The target was a resolvase-like protein from Kribbella: MHVPATPALGFVSMSFVRNTGELLAIRRQLKAFATEHRLQITKVYVEEPGPPSAAFDLLESLLESDGQPLVVPTLHHLAAIGHPLKIRDHLRRCTHEVLIATMPAERTC

The starting binder was a nanobody, numbered sequentially along its chain: QLQLVESGGGLVQAGGSMRLSCAASKNSRQYYLGWHRQAPGKQRELVAKIDRGGIEMADSVKGRFTISRDNTKNTVYLQMNSLKVEDTAVYYCAASFPLFLNLRWGQGTQVTVSS

Co-folded model of the target and the binder:
Amino acid sequence: MHVPATPALGFVSMSFVRNTGELLAIRRQLKAFATEHRLQITKVYVEEPGPPSAAFDLLESLLESDGQPLVVPTLHHLAAIGHPLKIRDHLRRCTHEVLIATMPAERTC
Amino acid sequence: QLQLVESGGGLVQAGGSMRLSCAASKNSRQYYLGWHRQAPGKQRELVAKIDRGGIEMADSVKGRFTISRDNTKNTVYLQMNSLKVEDTAVYYCAASFPLFLNLRWGQGTQVTVSS
Repeated sequence: MHVPATPALGFVSMSFVRNTGELLAIRRQLKAFATEHRLQITKVYVEEPGPPSAAFDLLESLLESDGQPLVVPTLHHLAAIGHPLKIRDHLRRCTHEVLIATMPAERTC
Repeated sequence: QLQLVESGGGLVQAGGSMRLSCAASKNSRQYYLGWHRQAPGKQRELVAKIDRGGIEMADSVKGRFTISRDNTKNTVYLQMNSLKVEDTAVYYCAASFPLFLNLRWGQGTQVTVSS
């Protein structure tokens, strides 16, 4: 395909990640999802327990971008930022889709 | 990265006044600025913030403190009048996005009110 991938940002909260092995698996899942959906995740922000907050840096970069989507493993990771559904809806109103990195989709057509 | 620089703190007599400033390194409508404080032996508490919905002030400072914003300078001010010894604290500028829990903090400025 000749169409360039769309830039995107990723976010992971360590509060919902049990260990380093799970973090690595999540990073691979984000990459696989991005490849399948013609996205290029230019940075994955990882929120560690305590300050400072990677979530603030994510939001600064995301809201300054021109409509880049945010990719997360599940909506629960947004709990590091605030109420997940309210955060998703707010970002959508600011033209930023929130995408959940599910397993690669099977072809259905 | 957003940077926050506080200024204006220092020593003041009870009953006096002081003005704190917080300059933000970026101009954005996406975040709001406010003030928190932490007195010795106490938890950090909200003092005042200003957003599109208006001004929120702690009950302990209502009528004595005023928050204002100069959008042309990306600066938020805290005017503190009728200062009490209880107002002695480190005052922190903070930036937040609406609906978001995480804050970006400045380094803080000491305010000391002597009797």

No binder described here was made or assayed; all structures and binding effects were predicted.

The first variant combined two binder edits, glutamine 30 to phenylalanine in CDR1 and phenylalanine 100 to proline in CDR3. The starting design had no reliable pose, so its contacts were unknown. Relative to that design, the pair was predicted to disfavor complex formation. The variant also lacked a reliable pose, and the effects of its edits could not be separated.

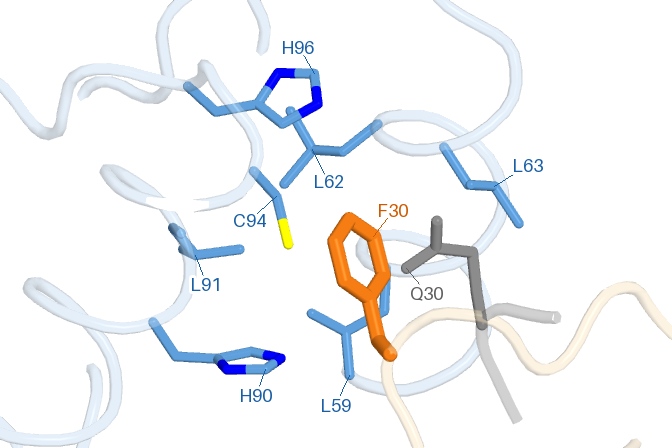
Glutamine 30 to phenylalanine, with the old side chain gray, the new one orange, and target residues including Leu59, Leu63 and His90 blue. Each close-up shows one of several predicted models, with close polar atoms joined by dashes; the text follows the consensus of the predictions, so the two can differ.

The next variant, again built on the start, changed phenylalanine 97 to tyrosine in CDR3. This edit weakened predicted binding. The added hydroxyl made the ring more polar, but no dependable contacts were available to explain the result.

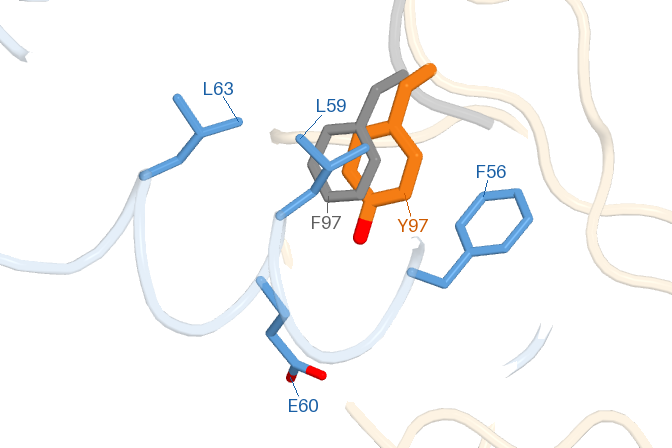
Phenylalanine 97 to tyrosine, with target Phe56, Leu59, Glu60 and Leu63.

Phenylalanine 100 to proline was then paired with leucine 101 to isoleucine, its CDR3 neighbor. With these edits, the modelled hold of the binder on the target loosened. The binder's placement remained uncertain, and neither edit could be singled out.

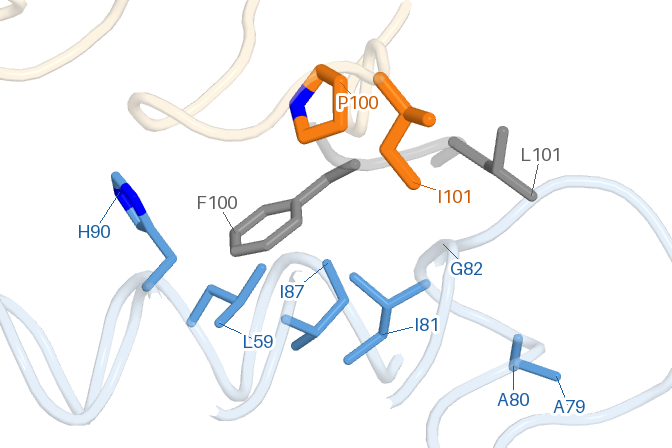
Phenylalanine 100 to proline and leucine 101 to isoleucine, with target residues including Ile81, Ile87 and His90.

Phenylalanine 100 to proline was also made alone. Relative to the running best, it disfavored computed complex formation. No clear pose emerged, but proline both removes an aromatic ring and restricts the backbone, and either change could have been costly.

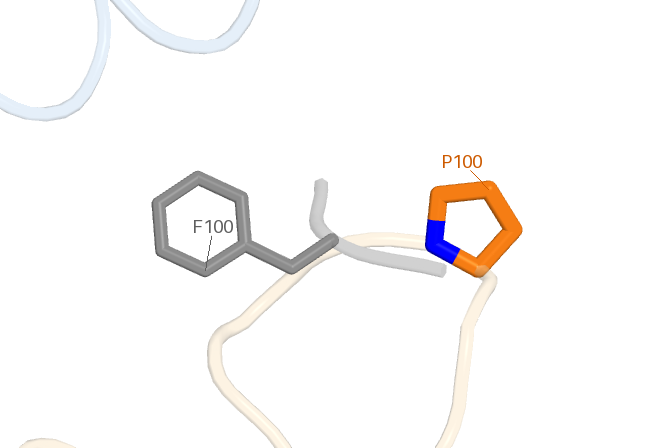
Phenylalanine 100 to proline, with the old binder laid onto the new pose and no target residue near enough to draw.

At the base of CDR3, another variant changed alanine 95 to valine. The edit was predicted to weaken binding to the target. A branched side chain may have been too bulky here, although there was no settled pose in which to check this.

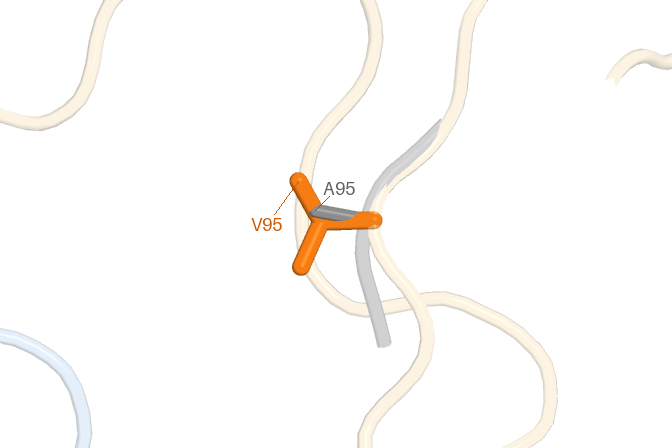
Alanine 95 to valine, with the old binder superimposed on the new pose and no target residue within drawing range.

At the other end of CDR3, leucine 103 to asparagine was combined with arginine 104 to tyrosine. With this pair, the binder's predicted hold loosened. The variant gave up both an aliphatic side chain and a positive charge, and its unresolved pose did not show which mattered.

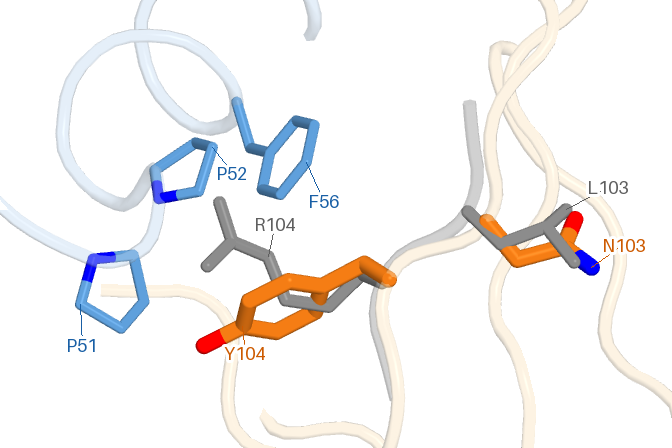
Leucine 103 to asparagine and arginine 104 to tyrosine, with the old binder laid onto the new pose beside target Pro51, Pro52 and Phe56.

The following variant changed alanine 95 to arginine. Relative to the running best, still the starting design, this was predicted to disfavor complex formation. Contacts could not be assigned, but the shared outcome of valine and arginine suggested limited room at this position.

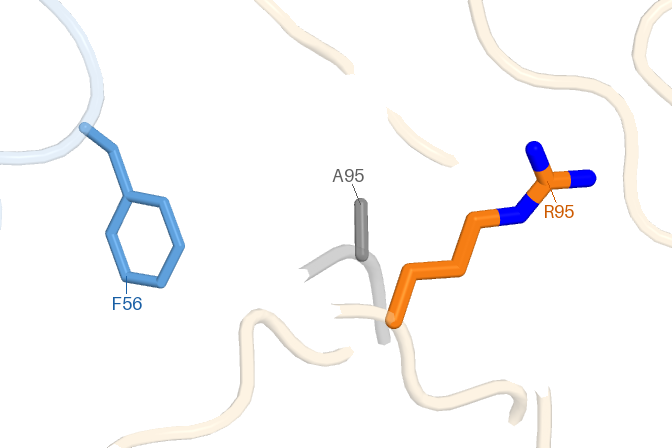
Alanine 95 to arginine, with target Phe56.

Next, CDR3 received the single edit leucine 101 to proline. It strengthened predicted binding, and the variant became the running best. The binder now had a defined pose, in which its Pro101 only grazed target Ile81. So slight a contact suggested that proline acted by restraining the loop in a shape suited to the target.

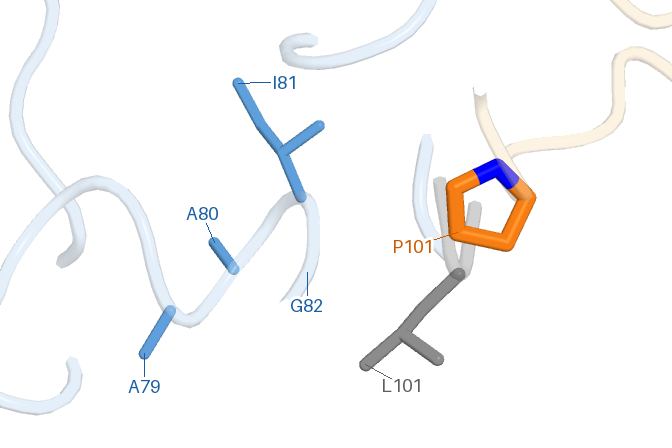
Leucine 101 to proline, with target Ala79, Ala80, Ile81 and Gly82.

On this background, phenylalanine 97 to threonine replaced a ring that lay against Phe56, Leu59, Glu60 and Leu63 on a target helix. With this edit, the modelled hold loosened greatly. The binder could no longer be placed reliably, probably because a short, polar side chain could not cover this largely hydrophobic surface.

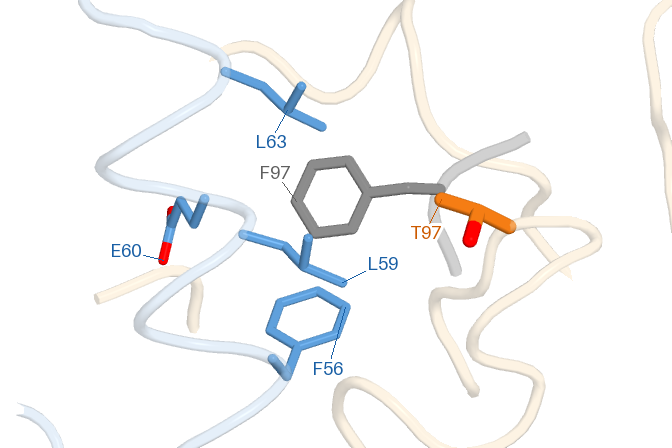
Phenylalanine 97 to threonine, laid onto the earlier pose, with target Phe56, Leu59, Glu60 and Leu63.

Lysine 26 to arginine in CDR1 was combined with phenylalanine 97 to serine. Binder Lys26 had formed salt bridges with target Glu60 and Glu64, while Phe97 had covered the adjoining helical surface. Relative to the running best, the pair strongly disfavored predicted complex formation, and the pose became uncertain. Since arginine kept the positive charge, loss of the ring was the likelier cause, though this variant did not isolate it.

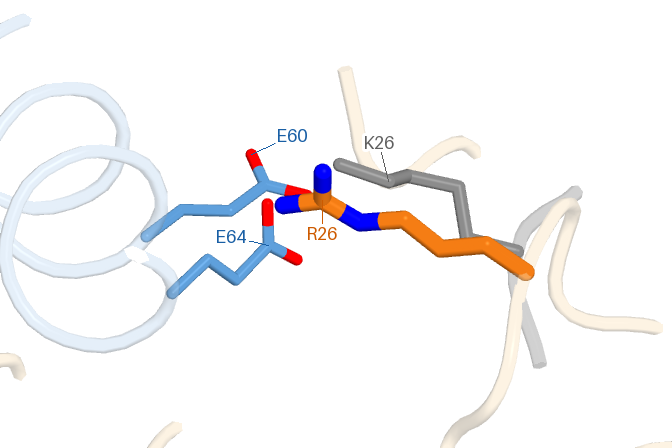
Lysine 26 to arginine, laid onto the earlier pose, with target Glu60 and Glu64.

Another variant joined leucine 103 to glutamate with arginine 104 to tyrosine. Binder Leu103 had only brushed target Phe56, whereas Arg104 had rested on that ring and formed a salt bridge with target Asp57. The edits greatly weakened predicted binding and left no dependable pose. Removing a positive charge and adding a negative one plausibly suited this acidic helix poorly, but the individual contributions were unknown.

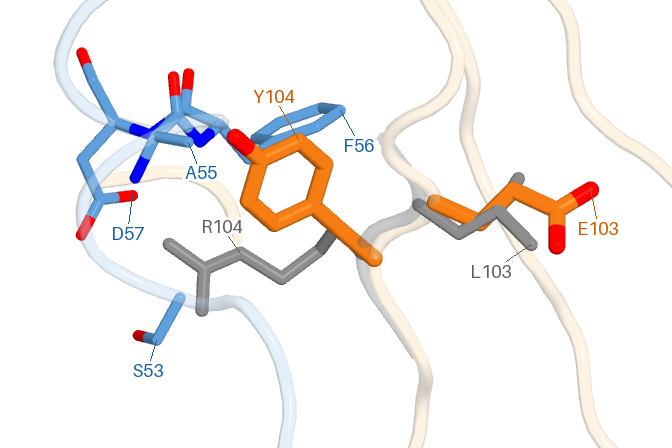
Leucine 103 to glutamate and arginine 104 to tyrosine, laid onto the earlier pose, with target Ser53, Ala55, Phe56 and Asp57.

Phenylalanine 97 to isoleucine was made together with arginine 104 to glutamine. Both original residues had contacted target Phe56, and the arginine had paired with target Asp57. With these edits, the computed hold loosened sharply, and no contacts could be assigned. The loss of charge, the exchange of a flat ring for a branched chain, or both may have been responsible.

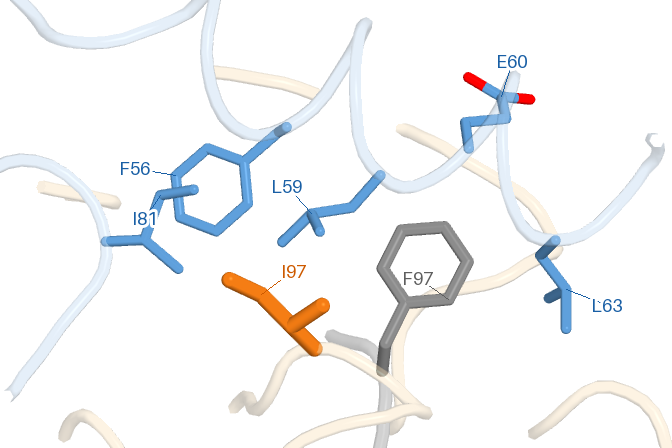
Phenylalanine 97 to isoleucine, with target Phe56, Leu59, Glu60, Leu63 and Ile81.

The next CDR3 variant carried serine 96 to phenylalanine and asparagine 102 to valine. The serine had lightly touched target Phe56, and the asparagine had lain against target Ile81. Relative to the running best, the pair was predicted to favor complex formation, and both edits were carried forward. Neither new side chain made a steady target contact in this model. Elsewhere, binder Tyr31 met target Phe56, binder Leu103 met target Pro52, and binder Gln1 exchanged packing against target Asp57 for a hydrogen bond to Ser53. The benefit may therefore have come through loop shape, and it could not be credited to either edit alone.

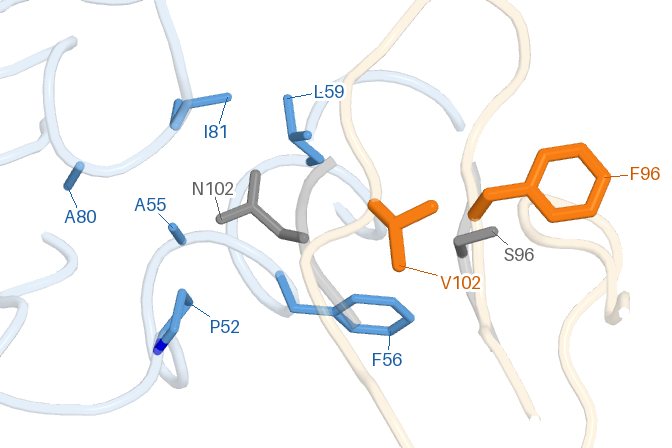
Serine 96 to phenylalanine and asparagine 102 to valine, with target residues including Pro52, Phe56, Leu59 and Ile81.

Phenylalanine 100 to leucine altered a binder residue that sat among target Leu59, Ile87, His90 and Leu91. The edit left predicted binding essentially unchanged and was not kept. Leucine retained the contacts with Leu59 and His90. Binder Leu99 lost a backbone hydrogen bond to target His90, and binder Leu103 left target Pro52 and Ala55. However, binder Val102 settled against target Ala55, Phe56 and Leu59, which may have offset these losses.

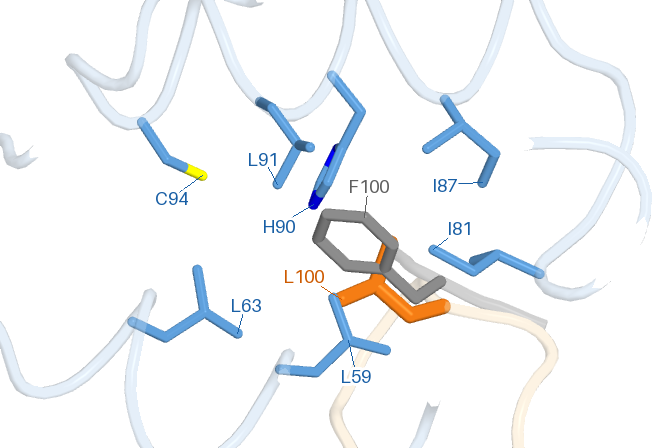
Phenylalanine 100 to leucine, with target residues including Leu59, Ile87, His90 and Leu91.

Phenylalanine 97 to leucine replaced the ring spanning target Phe56, Leu59, Glu60 and Leu63. With this edit, the binder's predicted hold was about the same, and the running best stood. Leucine still reached Phe56 and Leu59. Binder Gln1, Phe100 and Val102 gained packing against target Asp57, Leu63 and Phe56, respectively, while binder Tyr31 and Leu103 lost some of theirs. An aromatic ring thus seemed dispensable if a suitably shaped hydrophobic side chain remained.

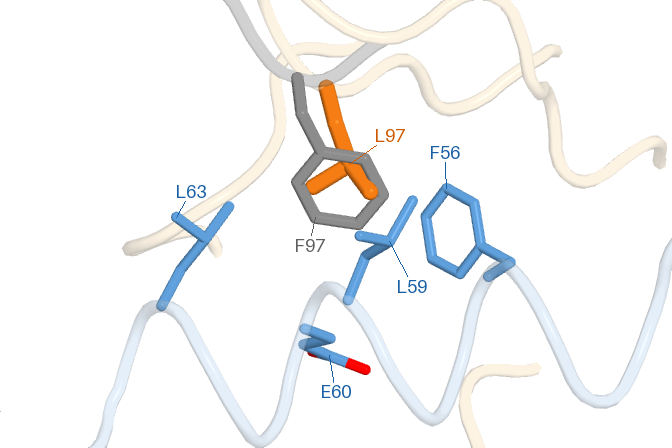
Phenylalanine 97 to leucine, with target Phe56, Leu59, Glu60 and Leu63.

Phenylalanine 97 to valine removed the same ring from the same helical surface. Relative to the running best, this strongly disfavored modelled complex formation, and the pose was no longer well defined. Valine is shorter than leucine and, like threonine and isoleucine, branches next to the backbone. The position therefore appeared to depend on reach and shape as well as hydrophobicity.

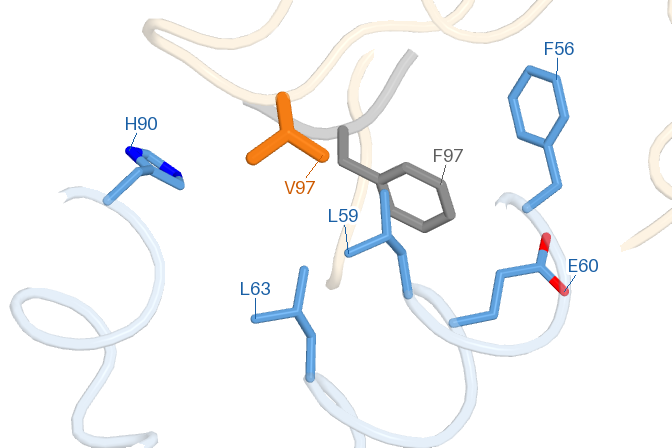
Phenylalanine 97 to valine, with target Phe56, Leu59, Glu60, Leu63 and His90.

Alanine 95 to leucine enlarged a binder side chain whose methyl group had rested against target Phe56. The edit greatly weakened predicted binding. No reliable pose remained. Together with the valine and arginine variants at this position, the result suggested a space too tight for larger residues, whether hydrophobic or charged.

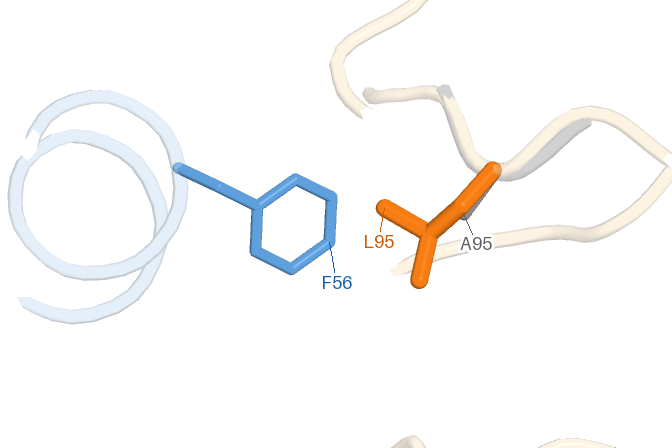
Alanine 95 to leucine, laid onto the earlier pose, with target Phe56.

Leucine 103 to alanine shortened a binder residue that by then contacted target Pro52, Ala55, Phe56 and Ile81. With this edit, the predicted hold tightened, and the variant became the running best. Ala103 made only glancing contact with target Phe56. However, binder Ser28 gained a hydrogen bond to target Glu64, and binder Tyr31 and Phe100 gained packing against target Glu60 and Leu63, respectively. Removing bulk may have let CDR1 and CDR3 seat better along the helix.

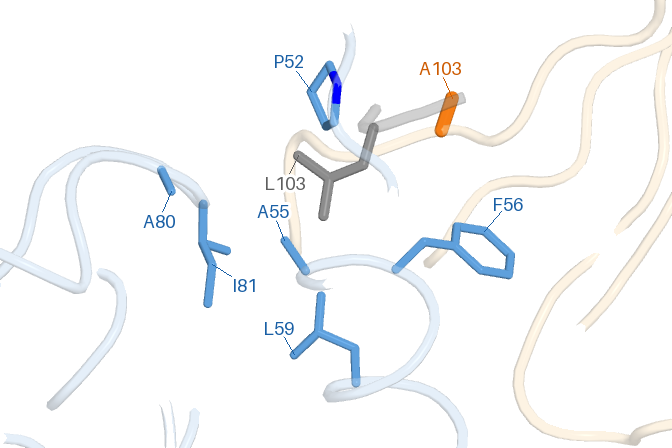
Leucine 103 to alanine, with target residues including Pro52, Ala55, Phe56 and Ile81.

Phenylalanine 100 to proline was then made on this background, where the ring lay among target Leu59, Leu63, Ile81, Ile87, His90 and Leu91. Relative to the running best, the edit was predicted to strongly disfavor complex formation. The binder's placement became uncertain. Unlike leucine, proline probably could not fill this hydrophobic site, and it may also have distorted the loop beside binder Pro101.

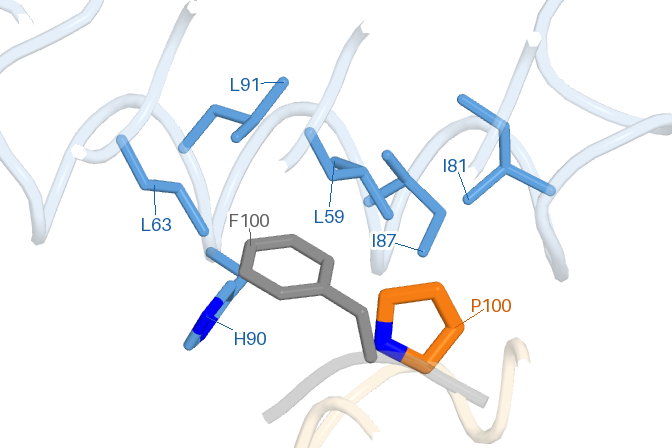
Phenylalanine 100 to proline, with target Leu59, Leu63, Ile81, Ile87, His90 and Leu91.

The best design overall carried serine 96 to phenylalanine, leucine 101 to proline, asparagine 102 to valine and leucine 103 to alanine. It was predicted to bind far better than the start, with a well-defined interface. Its sequence was: QLQLVESGGGLVQAGGSMRLSCAASKNSRQYYLGWHRQAPGKQRELVAKIDRGGIEMADSVKGRFTISRDNTKNTVYLQMNSLKVEDTAVYYCAAFFPLFPVARWGQGTQVTVSS

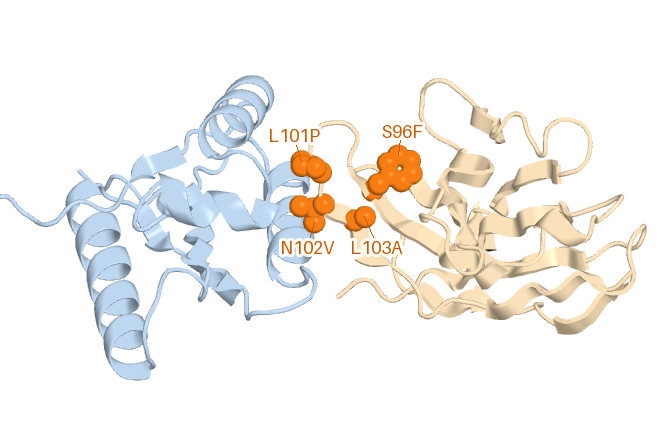
The final complex, with the target pale blue, the binder pale orange and the side chains that differ from the start as orange spheres.

Overall, the predictions favored a binder that covered the target's hydrophobic helical surface with CDR3. Binder Phe97 lay over target Phe56, Leu59 and Leu63, and binder Phe100 extended to target Ile87, His90 and Leu91. Both positions called for a sizeable hydrophobic side chain, and leucine was tolerated at each separately. Alanine was favored at binder positions 95 and 103, as was proline at 101. Binder Phe96 and Val102 were favored as a pair, with the valine contacting target Phe56, Leu59 and Ile81 in the final model.

Around this core, the favored design met the target's acidic residues with basic and polar side chains. Binder Lys26 and Arg104 formed salt bridges with target Glu60 and Asp57, and binder Gln1, Ser28 and Tyr31 hydrogen-bonded to target Asp57, Glu64 and Glu60, respectively, although none of these binder residues was edited alone. The predictions argued against larger residues at binder position 95, against short, polar or beta-branched residues at 97, and against proline at 100. Less certainly, since it was only changed alongside other edits, they also argued against replacing Arg104.